Side-chain replacements in a nanobody against a chalcone isomerase family protein

The target is a chalcone isomerase family protein from Comamonadaceae, or possibly one domain of it. Its site combines hydrophobic strand residues, a helical stretch rich in charged side chains, and nearby loops.

Target sequence: MAGEGVLRFLGFEIYRARLWVQPGFDADNYTAQPLALELTYQRNFTAEAIAKRSIEEMRRVGSFTPQQATGWQQALQAALPDVKPGDRLLGLYQPGAGAVFKMGGRVVGEVPDAEFSRLFFGIWLSPQTSEPGLRQALIAMTRPAGQP

Starting nanobody: QVQLQESGGGLVQAGGSLRLSCAASGRAKDIFLAGWFRKAPGKEREFVAAILLDVGATYYADSVKGRFAFSRDNAKNTVYLQMNSLKPEDTAVYYCVAVYFYIYSIRRPSEYDYWGQGTQVTVSS

This is the structural model for those sequences.
């Protein structure tokens, strides 16, 4: 495990996030390496709401067309479950592959688009993330001691 | 989809009180955050108050803090804004707002997906 953090809104927990990576993971080049990101939700959200927000967050990471945005939002909404408190959603990233989503050890959905996958995991791992404190917590164990 | 209907606006003298209501219909159970904004002539839309519906936590603009109180009736899918000690500066169209997800800022109008029609509040001197 490379790190763990909590996303909060107005002081209340939205989810806890955990990042798993291989030895030698380089956070400055996170798209070149496999990773797994697990969110443990503390609130009810629909797949529709999650997908809409995810597309908005991906705009901070990179550029894409309105057609890509619409198609990716629909694909992500179809690939995700609605979530309730305690649900653990695992996202799997492989360079050059699409995003795969699991709950309880089973695949619950996929978005088979490598460009989508790179931008999607950038929501948490890109330096452009809207949540830089969460990013630092997720990668905390991947940086050498005393490194500036 | 959710529809928001405000009521309770009107004309009141300075120092008076009004209670605004906002009834939600449709997918009202899924609302994560509800709030009130106001628009006075010649001014930008201004944040007034917000409530996190599942826990009941409330947040207020500094200009109304201590004078306005937000409350809810979950059985009726309705939120209320009690406005006391009203001032001429409170004159505006008041809008009920809602969103289904956490947002970047509760004070930014563009973050809220659903808006009511508005109810006029006029405070005379």
């Amino acid at each position: 495990m490379a790190g763990e953090g909590v996303l909060r809104f107005l002081g209340f927990e939205i989810y806890r996030a955990r990042l798993w990576v291989q030895p030698g993971f380089d956070a400055d080049n996170y798209t070149a390496q496999p990773l797994a990101l697990e969110l443990t939700y503390q609130r009810n959200f629909t797949a529709e709401a999650i997908a809409k927000r995810s597309i908005e967050e991906m705009r901070r990471v990179g550029s894409f067309t309105p057609q890509q945005a619409t198609g990716w939002q629909q694909a992500l909404q179809a690939a995700l479950p609605d979530v309730k408190p305690g649900d653990r959603l695992l996202g799997l990233y492989q360079p050059g592959a699409g995003a795969v989503f699991k709950m309880g050890g089973r695949v619950v959905g996929e978005v088979p688009d490598a460009e989508f996958s790179r931008l999607f995991f950038g929501i948490w791992l890109s330096p452009q993330t809207s949540e830089p404190g969460l990013r630092q917590a997720l990668i905390a164990m991947t940086r050498p001691a005393g490194q500036p | 989809q959710v529809q928001l209907q405000e009521s309770g606006g009107g004309l009141v003298q300075a120092g008076g009180s009004l209670r605004l209501s906002c009834a939600a219909s449709g997918r009202a159970k899924d609302i994560f955050l509800a709030g009130w904004f106001r628009k006075a002539p010649g001014k930008e839309r201004e944040f007034v108050a917000a409530i996190l519906l599942d826990v009941g936590a409330t947040y207020y603009a500094d200009s109304v803090k201590g004078r306005f109180a937000f409350s809810r009736d979950n059985a009726k899918n309705t939120v209320y804004l009690q406005m006391n000690s009203l001032k001429p500066e409170d004159t505006a169209v008041y809008y009920c707002v809602a969103v289904y997800f956490y947002i970047y800022s509760i004070r930014r109008p563009s973050e809220y997906d659903y808006w009511g029609q508005g109810t006029q509040v006029t405070v005379s001197s």

Numbering runs sequentially along each chain, without an antibody scheme. All structures and binding changes here are computed predictions, not measurements. Each variant is compared with the baseline, the best design so far, which at first is the starting nanobody.

1. Q: Does Ala57Tyr/Ile103Tyr strengthen the binder's predicted hold on the target? A: No, predicted binding gets much weaker. In the baseline, Ala57 in CDR2 rests against target Phe12, and Ile103 in CDR3 against target Phe9. The variant cannot be placed reliably. Bulky tyrosines may crowd these aromatic residues, though neither replacement can be blamed separately.

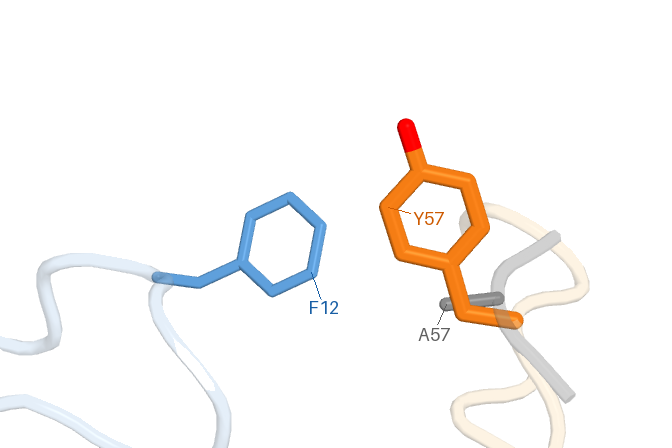
Ala57Tyr is shown beside target Phe12, with the old side chain gray, the new one orange and the target blue. Dashes in these pictures mark polar contacts in a single prediction; some don't hold up in repeat predictions, and the text doesn't count them.

2. Q: Might the Phe101Asp variant be expected to bind more poorly? A: Yes, poorer binding is expected. Phe101 in CDR3 nestles among target Phe45, Ala49, Ile50 and Arg53, whereas aspartate reaches only Phe45 and Ala49. A short, charged side chain probably suits this largely nonpolar patch badly, even with an arginine nearby.

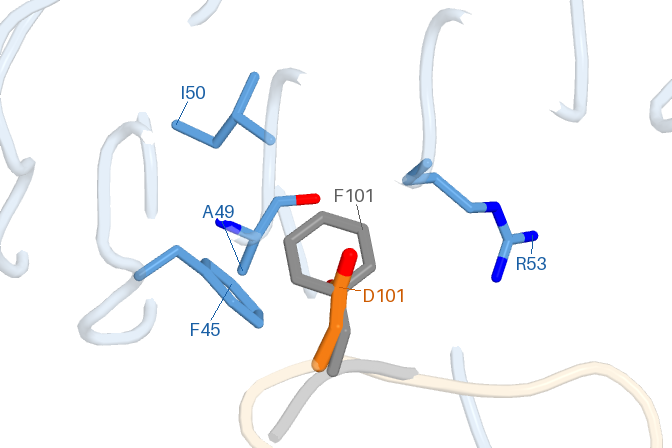
Phe101Asp is shown with target Phe45, Ala49, Ile50 and Arg53.

3. Q: How would you characterise the binding outcome of Phe101Val/Tyr102His? A: Greatly impaired binding is predicted. Next to Phe101, binder Tyr102 lies against target Leu7, Phe9, Ile14, Phe45 and Arg53, with a backbone hydrogen bond to that arginine. No dependable bound arrangement emerges for the variant. Shrinking both CDR3 residues plausibly removes too much hydrophobic surface.

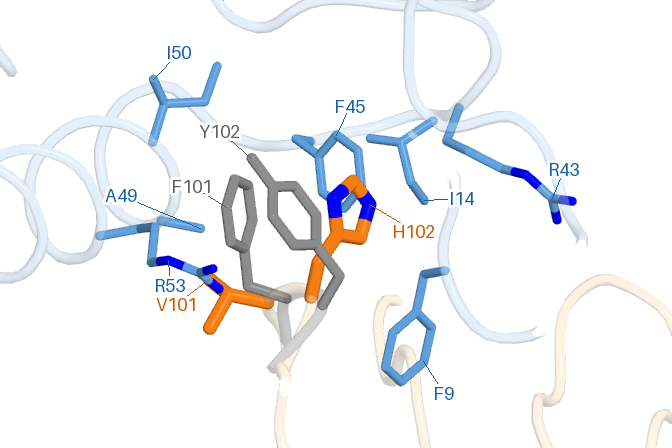
Phe101Val/Tyr102His is overlaid on the baseline pose, near target Phe9, Ile14, Phe45, Ala49, Ile50 and Arg53.

4. Q: Does Leu33Asn/Ile103Leu tighten the modelled grip? A: No, modelled binding is far weaker. Leu33 in CDR1 and Ile103 in CDR3 both touch target Phe9 in the baseline, but the variant's placement is uncertain. Asparagine brings a polar amide toward that ring and leucine branches differently from isoleucine, so either could spoil the fit.

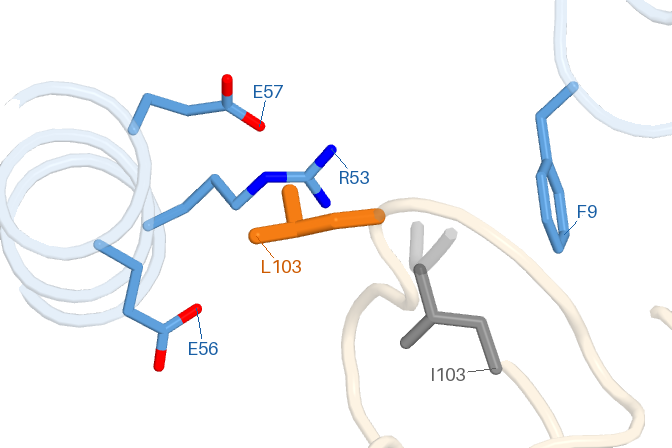
Ile103Leu is overlaid on the baseline pose, with target Phe9, Arg53, Glu56 and Glu57.

5. Q: Might Tyr104Ser be expected to reduce binding? A: No; predicted binding is similar, and the baseline stays. Tyr104 in CDR3 leans on target Arg53 and Ser130 and hydrogen-bonds to Glu57. Serine only grazes Arg53, while binder Asp113 gains packing against target Lys52. The ring therefore seems dispensable, or its loss is offset.

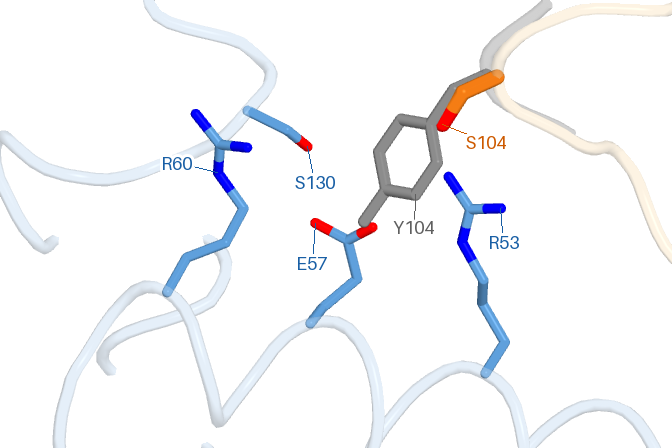
Tyr104Ser is shown with target Arg53, Glu57, Arg60 and Ser130.

6. Q: What is the binding outcome of Val99Ala? A: Impaired binding is predicted. Neither side chain at this CDR3 position makes lasting contact with the target. Elsewhere, binder Asp113 loses its salt bridge to target Lys52, binder Asp30 approaches the like-charged target Glu48, and binder Tyr100 settles against target Ala49 and Lys52. Valine may act indirectly, by supporting the loop's shape.

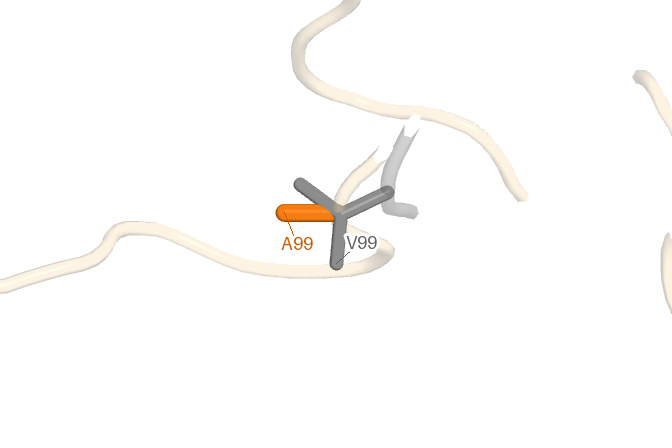
Val99Ala is shown with no target residue close enough to draw.

7. Q: Does Asp113Ile strengthen the computed interaction? A: No, computed binding gets weaker. Asp113 in CDR3 forms a salt bridge with target Lys52, whereas isoleucine finds no consistent partner. Binder Tyr100 gains contact with target Ala49, but binder Tyr102 stops packing against target Arg53. Losing the charge pair is a likely cause.

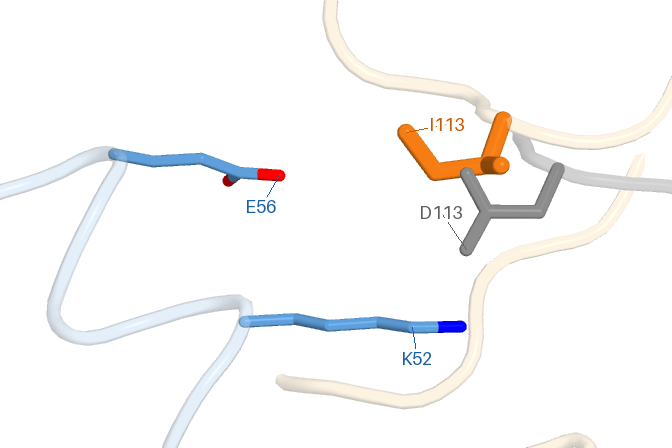
Asp113Ile is shown with target Lys52 and Glu56.

8. Q: Might the Phe32Leu variant bind more poorly? A: Yes, much poorer binding is expected. Phe32 in CDR1 sits against target Phe9, Ile14 and Phe45, and with leucine there is no trustworthy picture of the complex. Hydrophobicity alone appears insufficient here: the size and flat face of a ring probably matter among the target's own rings.

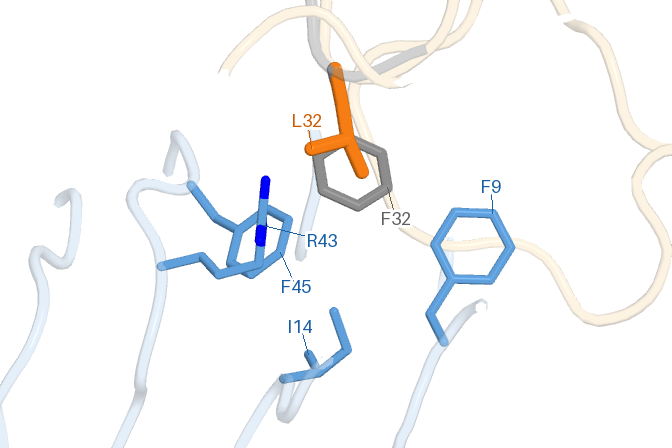
Phe32Leu is shown with target Phe9, Ile14, Arg43 and Phe45.

9. Q: How would you characterise binding after Tyr59Met/Tyr102Met? A: It is predicted to be severely impaired. Tyr59 in CDR2 covers target Leu10, and binder Tyr102 spans the cluster around target Phe9 and Phe45. The variant's contacts cannot be assigned with confidence. Flexible methionines may substitute poorly for rigid rings, although their individual effects are unknown.

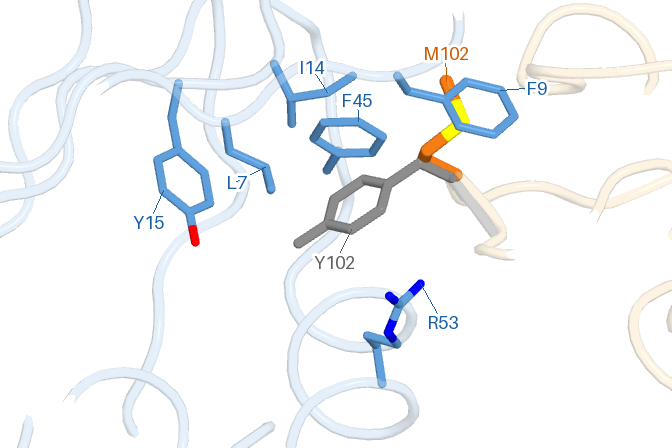
Tyr102Met is overlaid on the baseline pose, with target Leu7, Phe9, Ile14, Tyr15, Phe45 and Arg53.

10. Q: Does Phe101Pro give a firmer predicted hold? A: No, predicted binding is far weaker. Phenylalanine's fit against target Phe45 and the helix gives way to an uncertain complex. Proline has little reach, restricts the backbone and lacks an amide hydrogen, so it may both uncover the patch and distort CDR3.

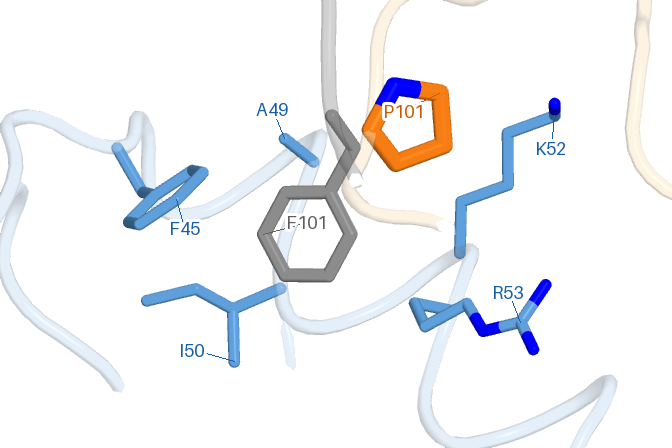
Phe101Pro is shown with target Phe45, Ala49, Ile50, Lys52 and Arg53.

11. Q: Might Phe101Pro/Tyr104Ser be expected to bind less well? A: Yes, far poorer binding is expected. Both original rings touch target Arg53, and the variant has no convincing placement. Since proline alone is very damaging in the predictions and serine alone is roughly neutral, proline is the likelier cause.

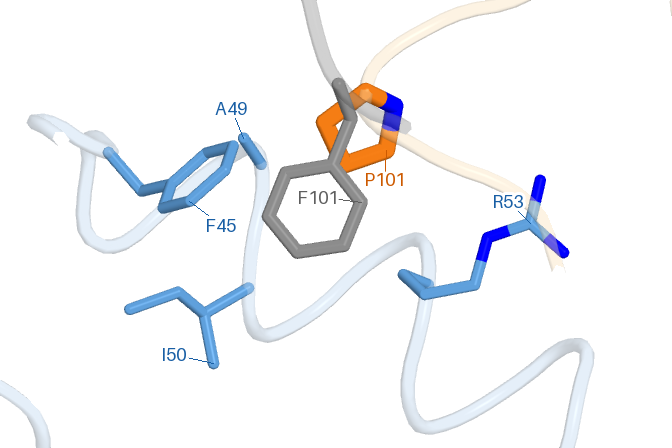
Phe101Pro is shown with target Phe45, Ala49, Ile50 and Arg53.

12. Q: What is the binding outcome of Ala57Leu/Tyr59Phe? A: Impaired binding is predicted. Binder Phe59 keeps tyrosine's contact with target Leu10, but binder Leu57 loses alanine's contact with target Phe12. As in variant 1, position 57 may lack room for a larger residue, though the missing hydroxyl at 59 could also contribute.

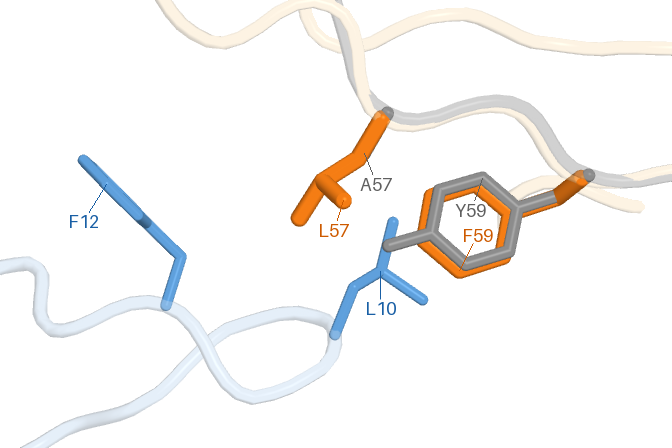
Ala57Leu/Tyr59Phe is shown with target Leu10 and Phe12.

13. Q: Does Asp54Tyr/Tyr59Leu strengthen modelled binding? A: No, modelled binding weakens sharply. In the baseline's CDR2, Asp54 forms a salt bridge with target Arg43 and Tyr59 meets target Leu10. Where the variant sits is unclear. Tyrosine cannot supply the negative charge, and leucine offers less surface than a ring; either loss may matter.

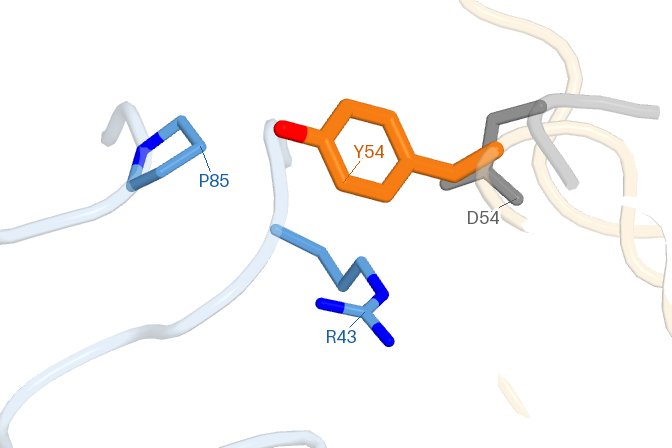
Asp54Tyr is shown with target Arg43 and Pro85.

14. Q: Might the Arg27His/Tyr104His variant bind more poorly? A: No; it is expected to bind better, and it becomes the baseline. His27 in CDR1 gives up arginine's salt bridge to target Glu48. Binder His104 keeps the hydrogen bond to target Glu57 but sheds the packing against Arg53 and Ser130. Target Arg53 also loses its packing with binder Tyr102 and gains a salt bridge with binder Glu111, while binder Asp113 nears the like-charged target Glu56. The new charge pair may outweigh the losses, but neither replacement earns the credit alone.

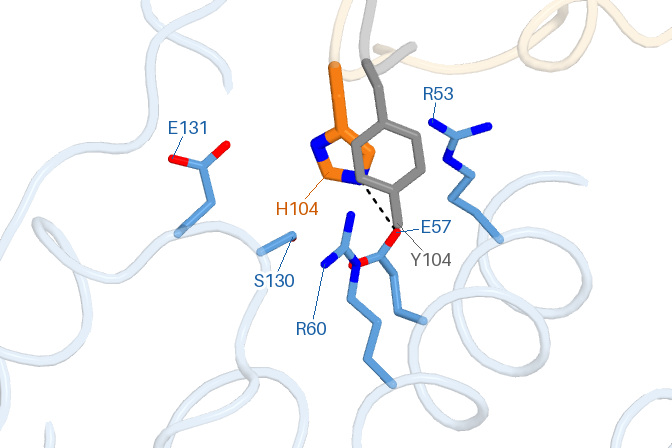
Tyr104His is shown with target Arg53, Glu57, Arg60, Ser130 and Glu131.

15. Q: How would you characterise binding after His104Gly? A: Greatly impaired binding is predicted. Glycine has no side chain to take over the hydrogen bond to target Glu57, and the complex becomes uncertain. Because serine is tolerated without that bond in the earlier baseline, added CDR3 flexibility may be the better explanation, though the two backgrounds differ.

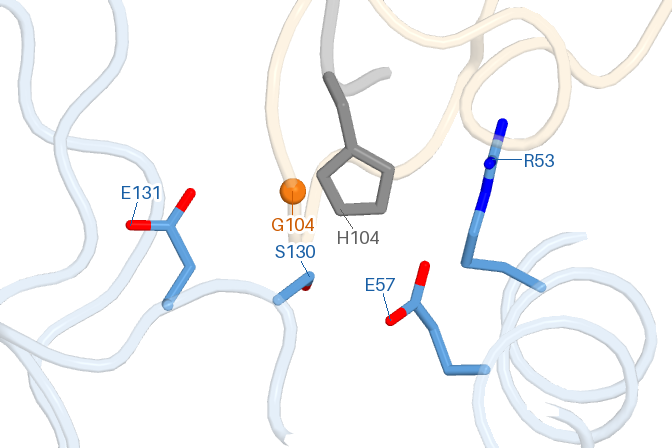
His104Gly is shown with target Arg53, Glu57, Ser130 and Glu131.

16. Q: Does Phe101Ile strengthen the binder's predicted hold? A: Yes, predicted binding is stronger, and the replacement is kept. Isoleucine touches target Phe45, Ala49, Ile50 and Arg53 just as phenylalanine does, so these contacts do not explain the gain. Its compact, branched shape may fit the helix better, without aspartate's charge or proline's backbone constraint.

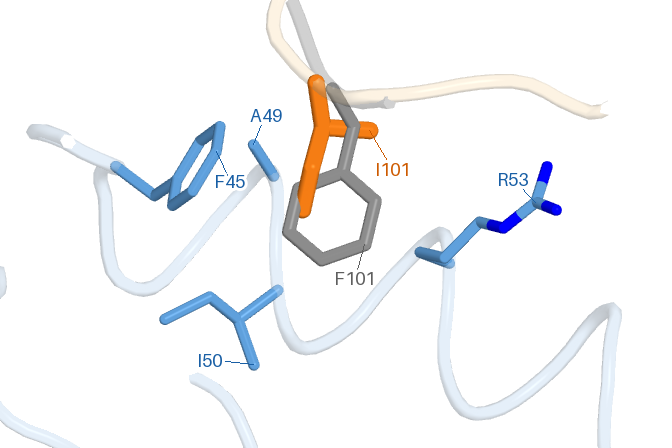
Phe101Ile is shown with target Phe45, Ala49, Ile50 and Arg53.

The best design overall carries Arg27His/Phe101Ile/Tyr104His. It is predicted to bind far better than the starting nanobody, with a confidently modelled interface.

Final sequence: QVQLQESGGGLVQAGGSLRLSCAASGHAKDIFLAGWFRKAPGKEREFVAAILLDVGATYYADSVKGRFAFSRDNAKNTVYLQMNSLKPEDTAVYYCVAVYIYIHSIRRPSEYDYWGQGTQVTVSS

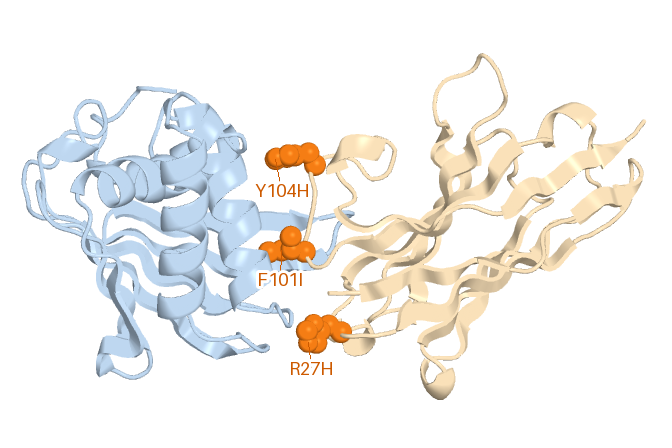
The whole final complex is shown with the target pale blue, the binder pale orange and the side chains that differ from the start as orange spheres.

For this target, the predictions favor hydrophobic cover over its Phe9, Ile14 and Phe45, supplied by aromatic binder residues at 32 and 102, with Leu33 and Ile103 alongside. Of these, only position 32 is tested alone. At binder position 101 they favor a substantial nonpolar side chain against the helix, with isoleucine ahead of phenylalanine.

Around that core, they favor binder Asp113 opposite target Lys52 and, less certainly, binder Asp54 opposite target Arg43, a small residue at 57 and tyrosine at 59. Position 104 accepts several polar side chains; in the final design, which also carries His27, its histidine hydrogen-bonds to target Arg53 and Glu57. The predictions argue against aspartate or proline at 101, glycine at 104, leucine at 32, and trimming Val99, which seems to matter without steadily touching the target.